A protein surface that mixes charged and greasy side chains sets a binder two tasks at once: it must cover nonpolar atoms without leaving charged ones stripped of water and unpaired. The target here, a bacterial DNA-binding protein, offers such a surface, with arginines and aspartates lying among aromatic and aliphatic residues on helices and loops. The binder is a nanobody, numbered sequentially along its chain, as is the target. All structures and binding outcomes below are computed predictions, and none comes from an experiment.

Target sequence: MADTAKISDLLEALDRLSPRIPVQIDLWSVREIAAYLKRSDAVVRDRIVAIPDFPPAIRLPTASGIGRGQPLWKARDVIAWAENYQERD

Starting nanobody: DVQLVESGGGLVQPGGSLRLSCAYSGSISRNSIMDWYRQAPGKERELVAGIIRTIKTGADSTNYADSVKGRFTISRDSAKNTVYLQMNSLKPEDTAVYYCNALIFRRGGLQDYWGQGTQVTVSS

Folding the sequences together gives this model.
């Protein structure tokens, strides 16, 4: 009961931070992945995304054609990956 | 509840070796992310080495900071609920408090656990 009311208040606060992109189509940078996993950006960049079965990154070409843009990941893939490691009790 | 307890730290001369142990309790899955971090005085905590058994392969995958690669080895003995950090060719720069860390995927969400740390001092 109390937990439901607190969740509703949080959801309203997040909605006021418009604009929001539905997670199903959202693309996450290291920062969003770090927020989701509650880790620093550095740990995510250097340790987490390097795990062999972590979802593949999406990198768009730069306008100059030199190098690639910053890596992004499909949010739903990152969430599904994390949930595959969830304890199955 | 989950607890992590580090041991094996101490004072050692440059070029020496130490083996750190992290004993863990509770319901920790073999697919948990287990890492060693260190923190020197006045510096931020940094990742040293990590180990995870991935679901895809069922095998351990390891990762190392560039500063320790070739000198440190992380390993896991799941029968003993222990993760090890074998530290060879120690340098004064390796002086720090070393922490064991677990990221555990539980039904209630992602949970992050830290040990209390063990001091490693490399000095002549």
């Amino acid at each position: 009961m109390a937990d439901t009311a607190k969740i509703s208040d949080l959801l309203e606060a997040l909605d006021r931070l418009s604009p929001r992109i539905p997670v199903q189509i959202d693309l996450w940078s290291v920062r969003e992945i770090a927020a989701y996993l509650k880790r620093s950006d550095a740990v995510v960049r250097d340790r987490i995304v390097a795990i062999p079965d972590f979802p593949p990154a999406i990198r768009l070409p730069t306008a100059s054609g030199i190098g690639r843009g910053q890596p992004l990941w499909k949010a739903r893939d990152v969430i599904a990956w994390a949930e595959n490691y969830q304890e199955r009790d | 509840d989950v607890q992590l307890v580090e041991s094996g730290g101490g004072l050692v001369q440059p070029g020496g070796s130490l083996r750190l142990s992290c004993a863990y309790s509770g319901s920790i899955s073999r697919n948990s992310i287990m890492d060693w971090y260190r923190q020197a005085p006045g510096k931020e905590r940094e990742l040293v080495a990590g180990i995870i058994r991935t679901i895809k392969t069922g095998a351990d995958s390891t990762n190392y900071a560039d500063s320790v690669k070739g000198r440190f080895t992380i390993s896991r003995d799941s029968a003993k609920n222990t993760v090890y950090l074998q530290m060879n060719s120690l340098k004064p720069e390796d002086t720090a408090v070393y922490y064991c860390n677990a990221l555990i995927f539980r039904r209630g969400g992602l949970q992050d656990y830290w040990g209390q740390g063990t001091q490693v001092t490399v000095s002549s």

At the outset, the binder's CDR2 loop lies against the target's Ile51, Asp53, Asn84 and Tyr85. In CDR3, Phe105 rests among the target's Trp81, Ala82, Tyr85 and Gln86. The binder's Asp35 and Asp112 form salt bridges with the target's Arg47 and Arg39, respectively. Each mutant is built on the working design, the best so far, and compared with it. Mutations always name binder residues.

For this binder, Thr54Leu in CDR2 is predicted to help binding. The threonine touches the target's Asp53, and the leucine reaches Pro52 as well, although the binder's Lys56 loses its contact with Asp53. A proline ring offers nonpolar surface, which probably suits the longer, greasier side chain. Leu54 enters the working design.

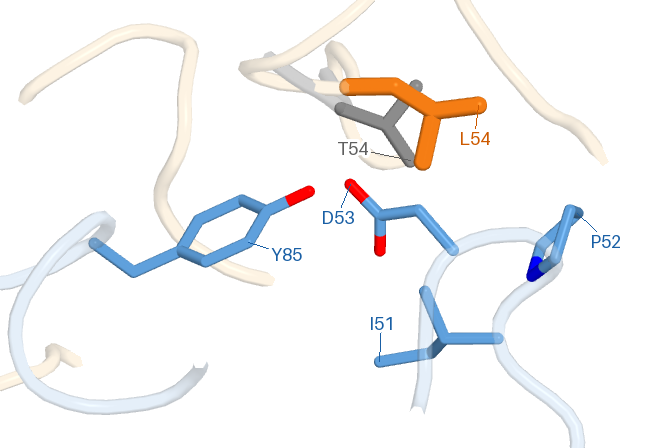
Thr54Leu, with the old side chain in gray, the new one in orange and the target's Ile51, Pro52, Asp53 and Tyr85 in blue. Only one of the repeated predictions is pictured each time, with dashes for its possible hydrogen bonds; the description keeps to bonds found in a majority of the models.

Given Ser29Tyr in CDR1, the model expects diminished binding. Serine and tyrosine both lie against the target's Glu87, so the large ring finds no additional partner. The contacts do not explain the loss, and Ser29 stays.

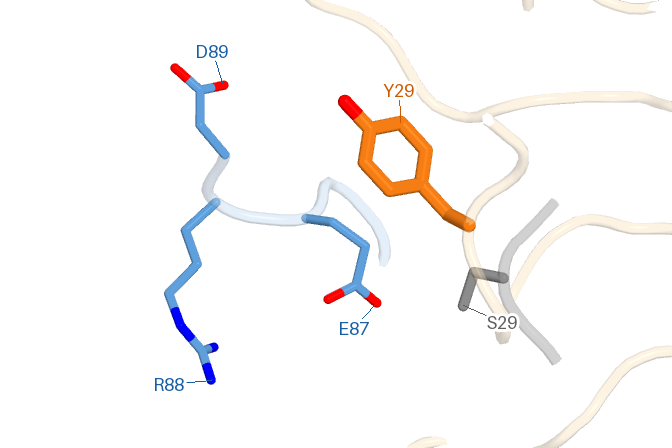
Ser29Tyr beside the target's Glu87, Arg88 and Asp89.

Following Asn31His/Ile55Val, the nanobody is predicted to bind more strongly. In CDR1, His31 keeps the asparagine's contact with the target's Tyr85 and adds Arg88. In CDR2, Val55 preserves the isoleucine's contacts with Asn84 and Tyr85, including a backbone hydrogen bond to the tyrosine, and also meets Arg88. The binder's Lys56 returns to the target's Asp53, now with a backbone hydrogen bond. Engaging Arg88 may account for the gain, but neither mutation can be credited alone. Both are carried forward.

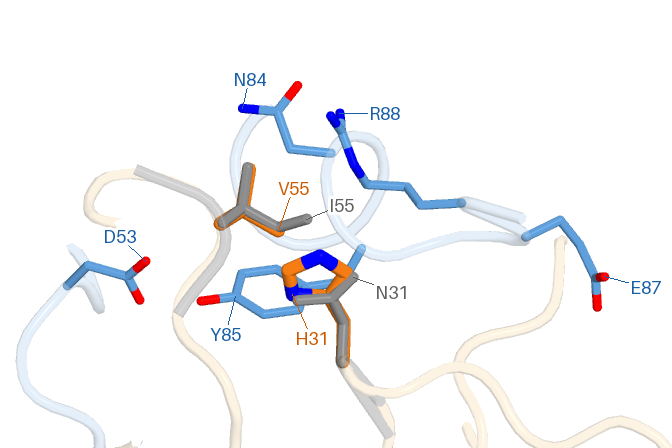
Asn31His/Ile55Val with the target's Asp53, Asn84, Tyr85, Glu87 and Arg88.

With Phe105Thr in CDR3, predicted affinity falls sharply. The phenylalanine lies against the target's Trp81, Tyr85 and Gln86. Threonine keeps the latter two, touches Ala82 and makes a backbone hydrogen bond with Glu87, but it no longer reaches Trp81. The binder's Ser29, Ser32 and Ile104 also pick up Glu87, while Lys56 and Arg106 lose backbone hydrogen bonds to the target. The new contacts apparently cannot make up for a ring seated among aromatic neighbors, and Phe105 is retained.

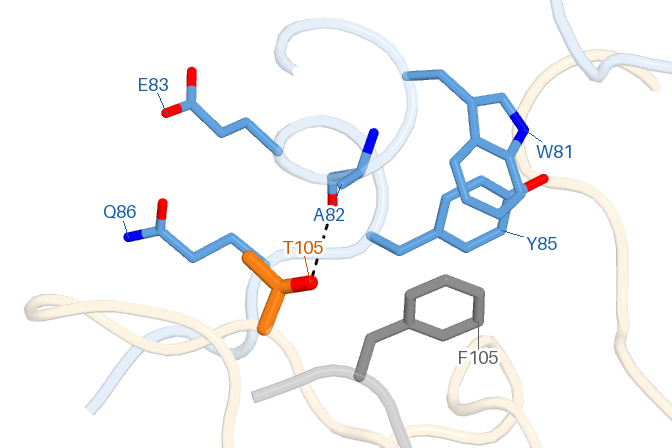
Phe105Thr among the target's Trp81, Ala82, Glu83, Tyr85 and Gln86.

Lys56Ile in CDR2 hinders binding in the prediction. Lysine lies along the target's Asp53 and shares a backbone hydrogen bond with it, whereas isoleucine only grazes that residue. A flexible, positively charged side chain is plausibly a better neighbor for an aspartate than a branched hydrocarbon is. The working design keeps Lys56.

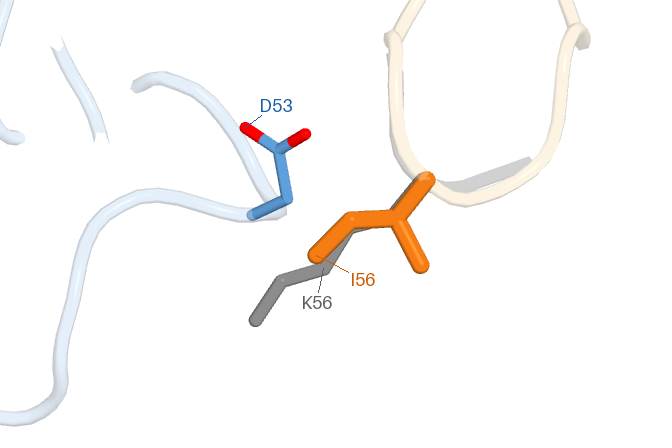
Lys56Ile next to the target's Asp53.

For Gly50Asp/Arg106Gly, the model expects greatly diminished binding. Beforehand, Gly50 in CDR2 just brushes the target's Arg47, and Arg106 in CDR3 has a backbone hydrogen bond to Gln86. The mutant cannot be placed reliably on the target, so there are no new contacts to read. An aspartate near an arginine looks attractive, but it needs room that glycine does not, and a new glycine may loosen CDR3. Either could be responsible, and both mutations are dropped.

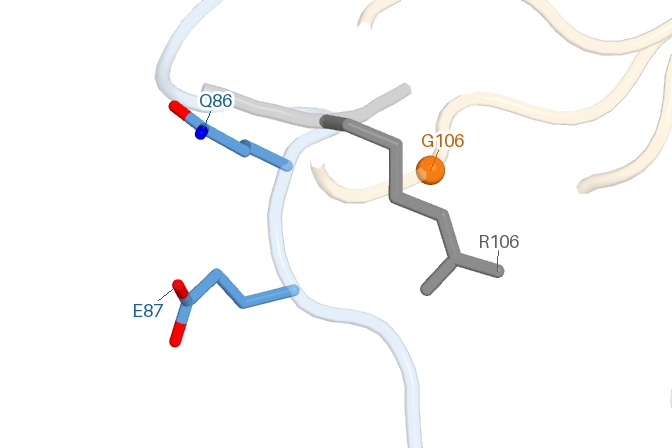
Arg106Gly near the target's Gln86 and Glu87.

After Gly108Asp in CDR3, the modelled binding is about as strong as before. Both residues make a backbone hydrogen bond with the target's Lys38. The added carboxylate forms no salt bridge with that lysine, a reminder that opposite charges need not pair just because they are neighbors. Gly108 stays.

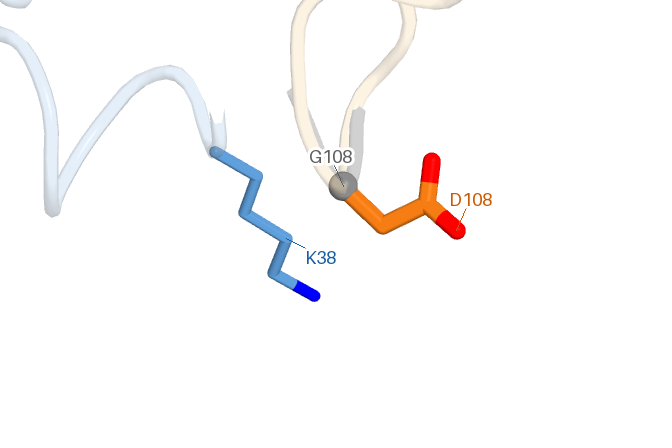
Gly108Asp beside the target's Lys38.

With Ile52Thr/Val55Thr, both in CDR2, affinity is expected to drop steeply. Ile52 touches the target's Ile51 and Tyr85, while Thr52 gives up Ile51 and hydrogen bonds to Arg47. Thr55 stays against Asn84 and Tyr85 but loses Arg88 and the backbone hydrogen bond to Tyr85.

The whole nanobody also shifts. Its Tyr37 meets the target's Val43, and its Leu47 and Ile51 meet the target's Arg47. Meanwhile, its Ile33 leaves the target's Ile51, its Asp35 no longer lies against Arg47, and its Lys56 loses the hydrogen bond to Asp53. Hydroxyl groups probably weaken a nonpolar patch that holds the binder in place, though the share of each mutation is unknown. Neither is kept.

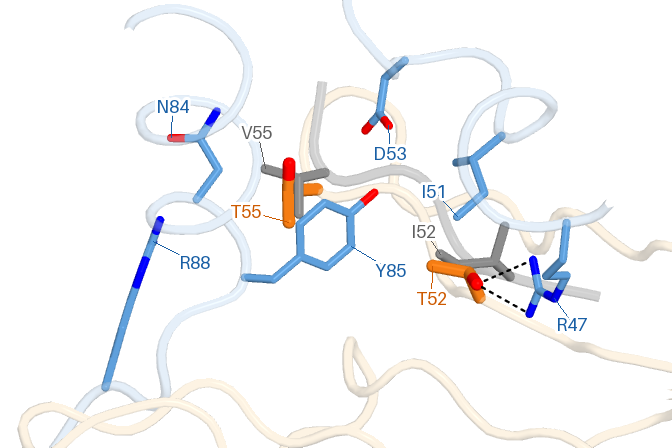
Ile52Thr/Val55Thr with the target's Arg47, Ile51, Asp53, Asn84, Tyr85 and Arg88.

Gly108Ala is computed to be essentially binding-neutral. The backbone hydrogen bond with the target's Lys38 persists, as it does with aspartate, which suggests that a small side chain here neither interferes nor contributes. The working design is unchanged.

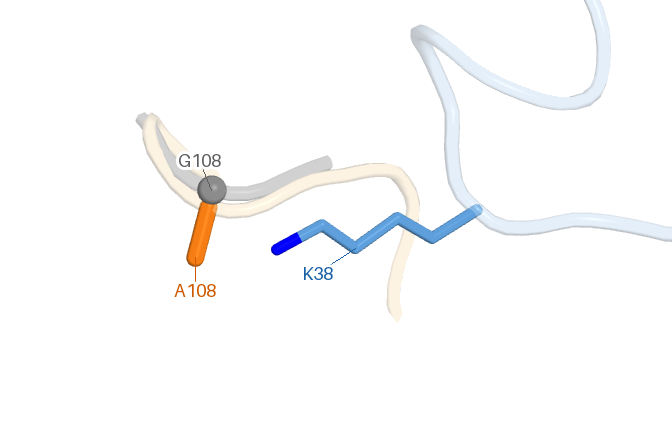
Gly108Ala beside the target's Lys38.

Given Arg53Leu/Lys56Asn in CDR2, the model anticipates much poorer binding. In the working design, the binder's Arg53 makes only glancing contact with the target's Tyr85, and Lys56 touches and hydrogen bonds to the target's Asp53. No dependable arrangement emerges for the mutant complex. Removing two positive charges from a loop beside an aspartate is a possible cause, consistent with Lys56Ile, but the mutations cannot be separated. Both are discarded.

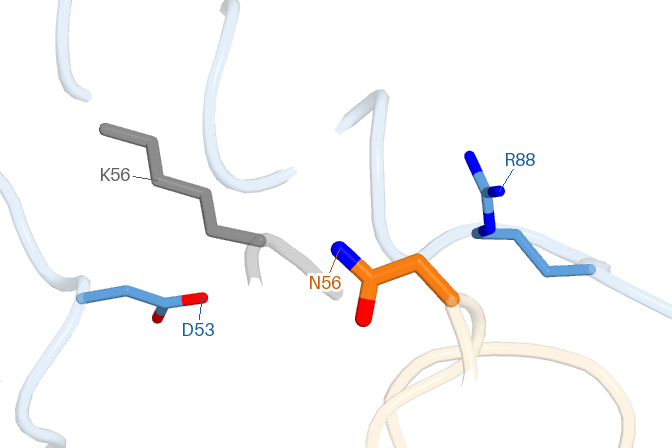
Lys56Asn, laid onto the earlier design's pose, with the target's Asp53 and Arg88.

Following Asp112Glu in CDR3, the nanobody is predicted to bind more strongly. Aspartate presses against the target's Arg39 and forms a salt bridge with it, and glutamate keeps the bridge without the close packing. Its extra methylene may let the charges meet in a more comfortable geometry, although the contacts alone do not show why it is favored. Glu112 joins the working design.

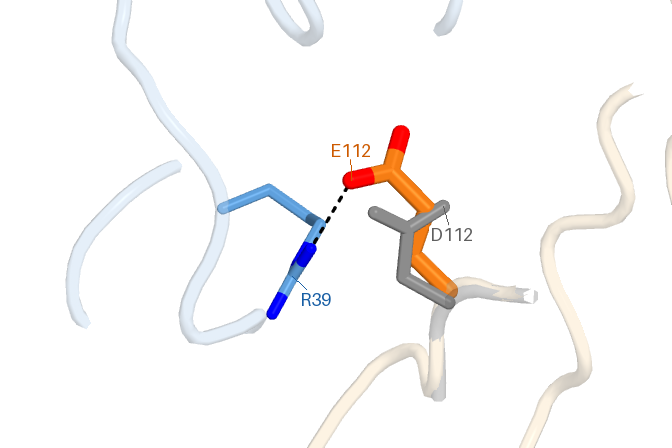
Asp112Glu facing the target's Arg39.

With Asp35Asn, at the edge of CDR1, predicted affinity decreases. Asparagine still lies against the target's Arg47, but a neutral hydrogen bond replaces the salt bridge. Elsewhere, the binder's His31 and Val55 lose the target's Arg88, and Val55 loses a backbone hydrogen bond to Asp53. New contacts from the binder's Ser29 and Ser32 to Glu87, and from Leu103 to Val43, do not compensate. Because the two side chains are nearly the same shape, charge is the likely difference. Asp35 is retained.

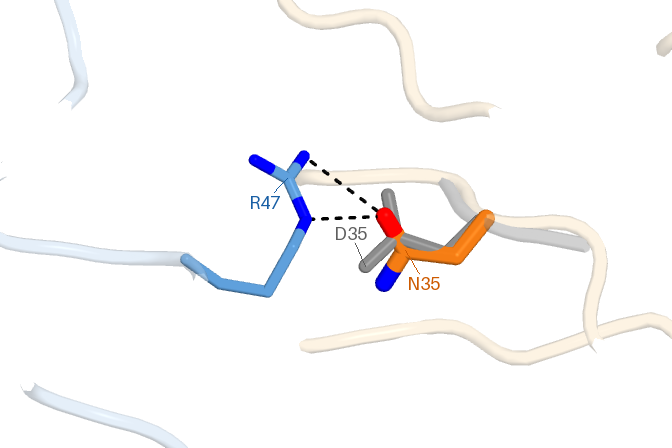
Asp35Asn facing the target's Arg47.

Gly108Asp, now in the presence of Glu112, again makes little difference to predicted binding. The backbone hydrogen bond with the target's Lys38 remains, and the binder's Ile33 slips away from the target's Arg47 at no evident cost. The mutation is not adopted.

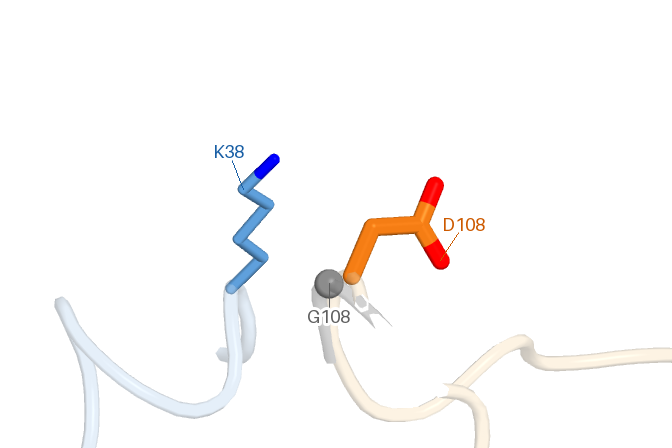
Gly108Asp in the design carrying Glu112, with the target's Lys38.

For Ile51Val in the binder's CDR2, the model expects essentially unaltered binding. Either residue only skims the target's Arg47, so trimming a methyl group probably removes little from the interface. The binder's Ile33 loses its contact with Arg47 here too. The working design keeps its isoleucine.

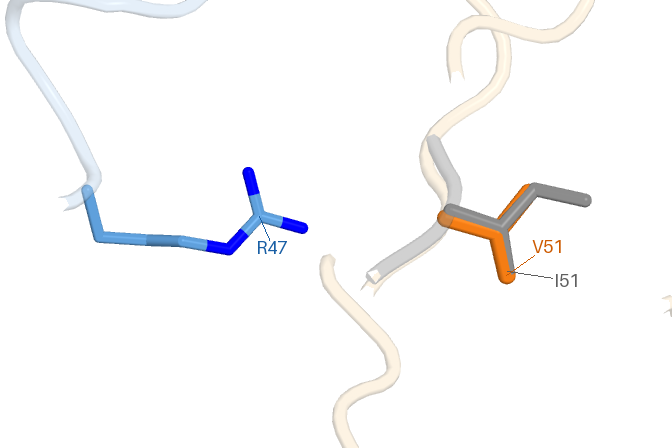
Ile51Val near the target's Arg47.

After Gly50Asn/Gly109Ala, the nanobody is predicted to bind far more weakly. The original glycines are marginal contacts, Gly50 with the target's Arg47 and Gly109, in CDR3, with Tyr36 and Leu37. Yet the mutant has no well-defined position on the target. Glycine fits tight spaces and allows backbone angles that other residues resist, so it can matter while touching little. Both mutants that replace Gly50 fare badly, but each carries another mutation, leaving the cause open. The glycines stay.

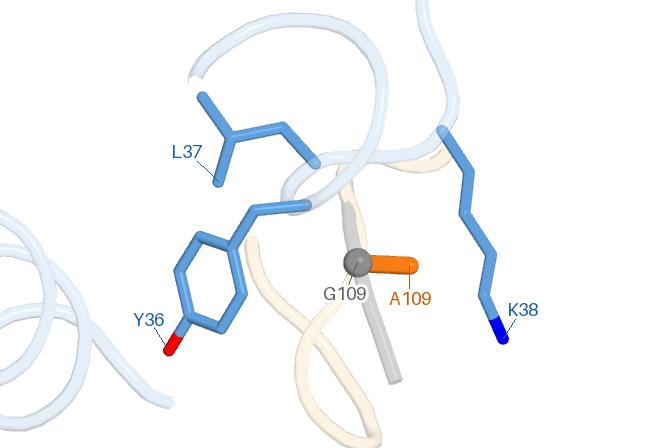
Gly109Ala near the target's Tyr36, Leu37 and Lys38.

With Ile33Glu/Val55Met, affinity is expected to fall a long way. Ile33 in CDR1 rests against the target's Arg47 and Ile51. Val55 touches Asn84, Tyr85 and Arg88 and has backbone hydrogen bonds to Asp53 and Tyr85. The model finds no convincing complex for the mutant. Glutamate may bring an unwelcome charge against the target's Ile51, or methionine may be too long for the valine's place. Neither is carried forward.

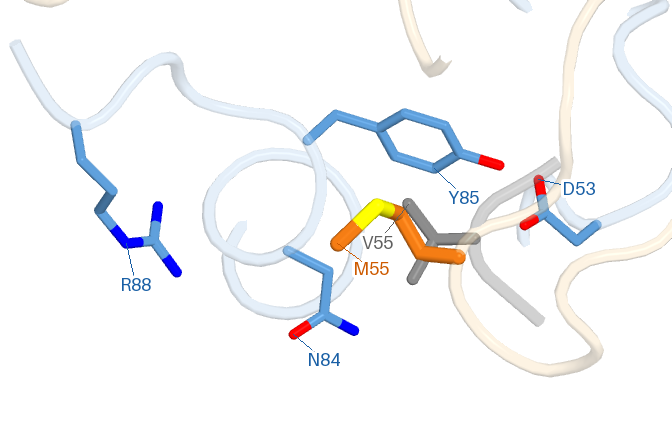
Val55Met among the target's Asp53, Asn84, Tyr85 and Arg88.

Phe105Tyr/Gly108Leu, both in CDR3, severely hinders predicted binding. The phenylalanine's contacts with the target's Trp81, Tyr85 and Gln86 and the glycine's hydrogen bond with Lys38 cannot be followed into the mutant, whose placement is uncertain. The tyrosine hydroxyl may lack room or a partner. Alternatively, leucine may be too bulky at a position that accepts alanine and aspartate. The pair is set aside.

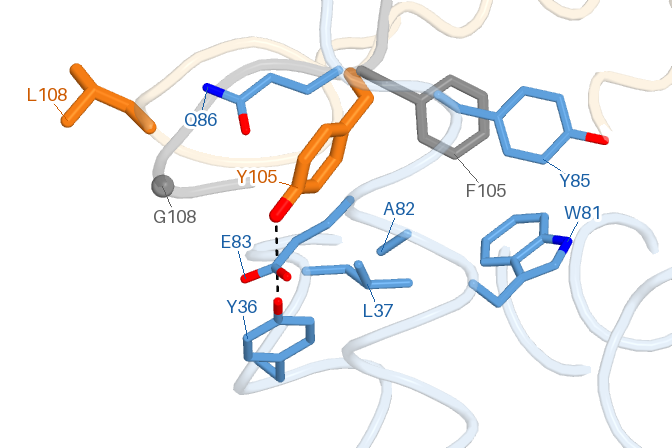
Phe105Tyr/Gly108Leu with the target's Tyr36, Leu37, Trp81, Ala82, Glu83, Tyr85 and Gln86.

Given Ile104Val in CDR3, the model expects binding to remain about the same. Isoleucine has no consistent contact with the target, and valine comes only fleetingly near Asp89. A conservative swap at the margin of the interface seems to matter little, and Ile104 stays.

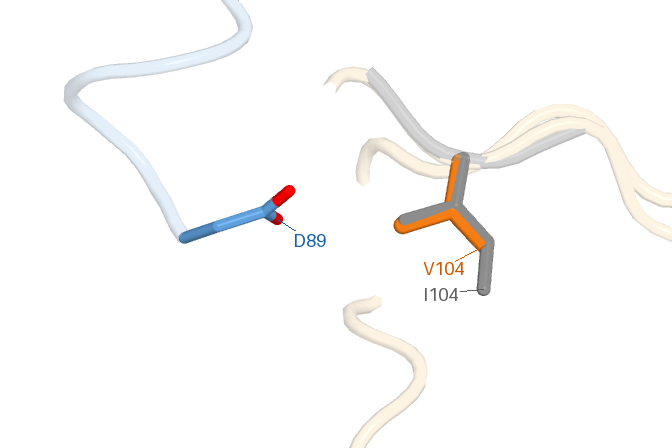
Ile104Val near the target's Asp89.

The best design overall therefore carries Asn31His/Thr54Leu/Ile55Val/Asp112Glu. It is predicted to bind far better than the starting nanobody, and its interface is modelled with confidence.

Final nanobody: DVQLVESGGGLVQPGGSLRLSCAYSGSISRHSIMDWYRQAPGKERELVAGIIRLVKTGADSTNYADSVKGRFTISRDSAKNTVYLQMNSLKPEDTAVYYCNALIFRRGGLQEYWGQGTQVTVSS

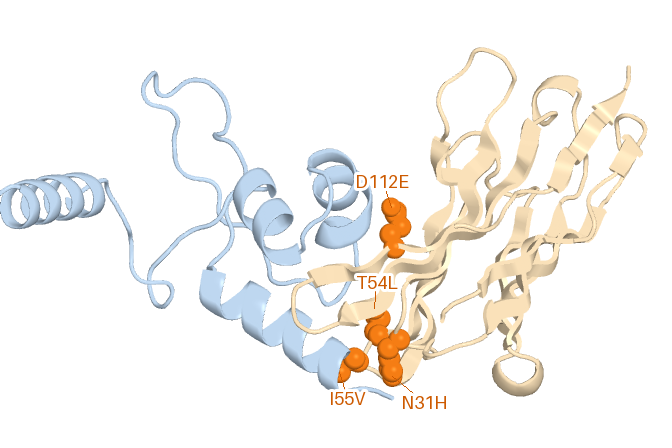
The final complex, with the target in pale blue, the binder in pale orange and the side chains that differ from the start as orange spheres.

The predictions favor a binder that covers this target's nonpolar surface and answers its arginines with acids. Phenylalanine suits position 105, against the target's Trp81 and Tyr85. Aliphatic side chains at 33, 52, 54 and 55 cover the target's Ile51, Pro52 and Tyr85, with His31 and Val55 together reaching Arg88. The preferred charges are Asp35 facing the target's Arg47, Glu112 facing Arg39, and Lys56 beside Asp53. The binder's Leu110, never varied, lies against the target's Leu37, Arg39 and Ile48.

The modelled site tolerates valine at binder positions 51 and 104, and alanine or aspartate at 108, without rewarding them. The predictions argue against replacing the ring at 105 with a small polar residue, neutralizing Asp35, putting isoleucine at 56 or placing tyrosine at 29. More tentatively, since the evidence comes from paired mutations, they also disfavor making the aliphatic patch polar or replacing the glycines at 50 and 109.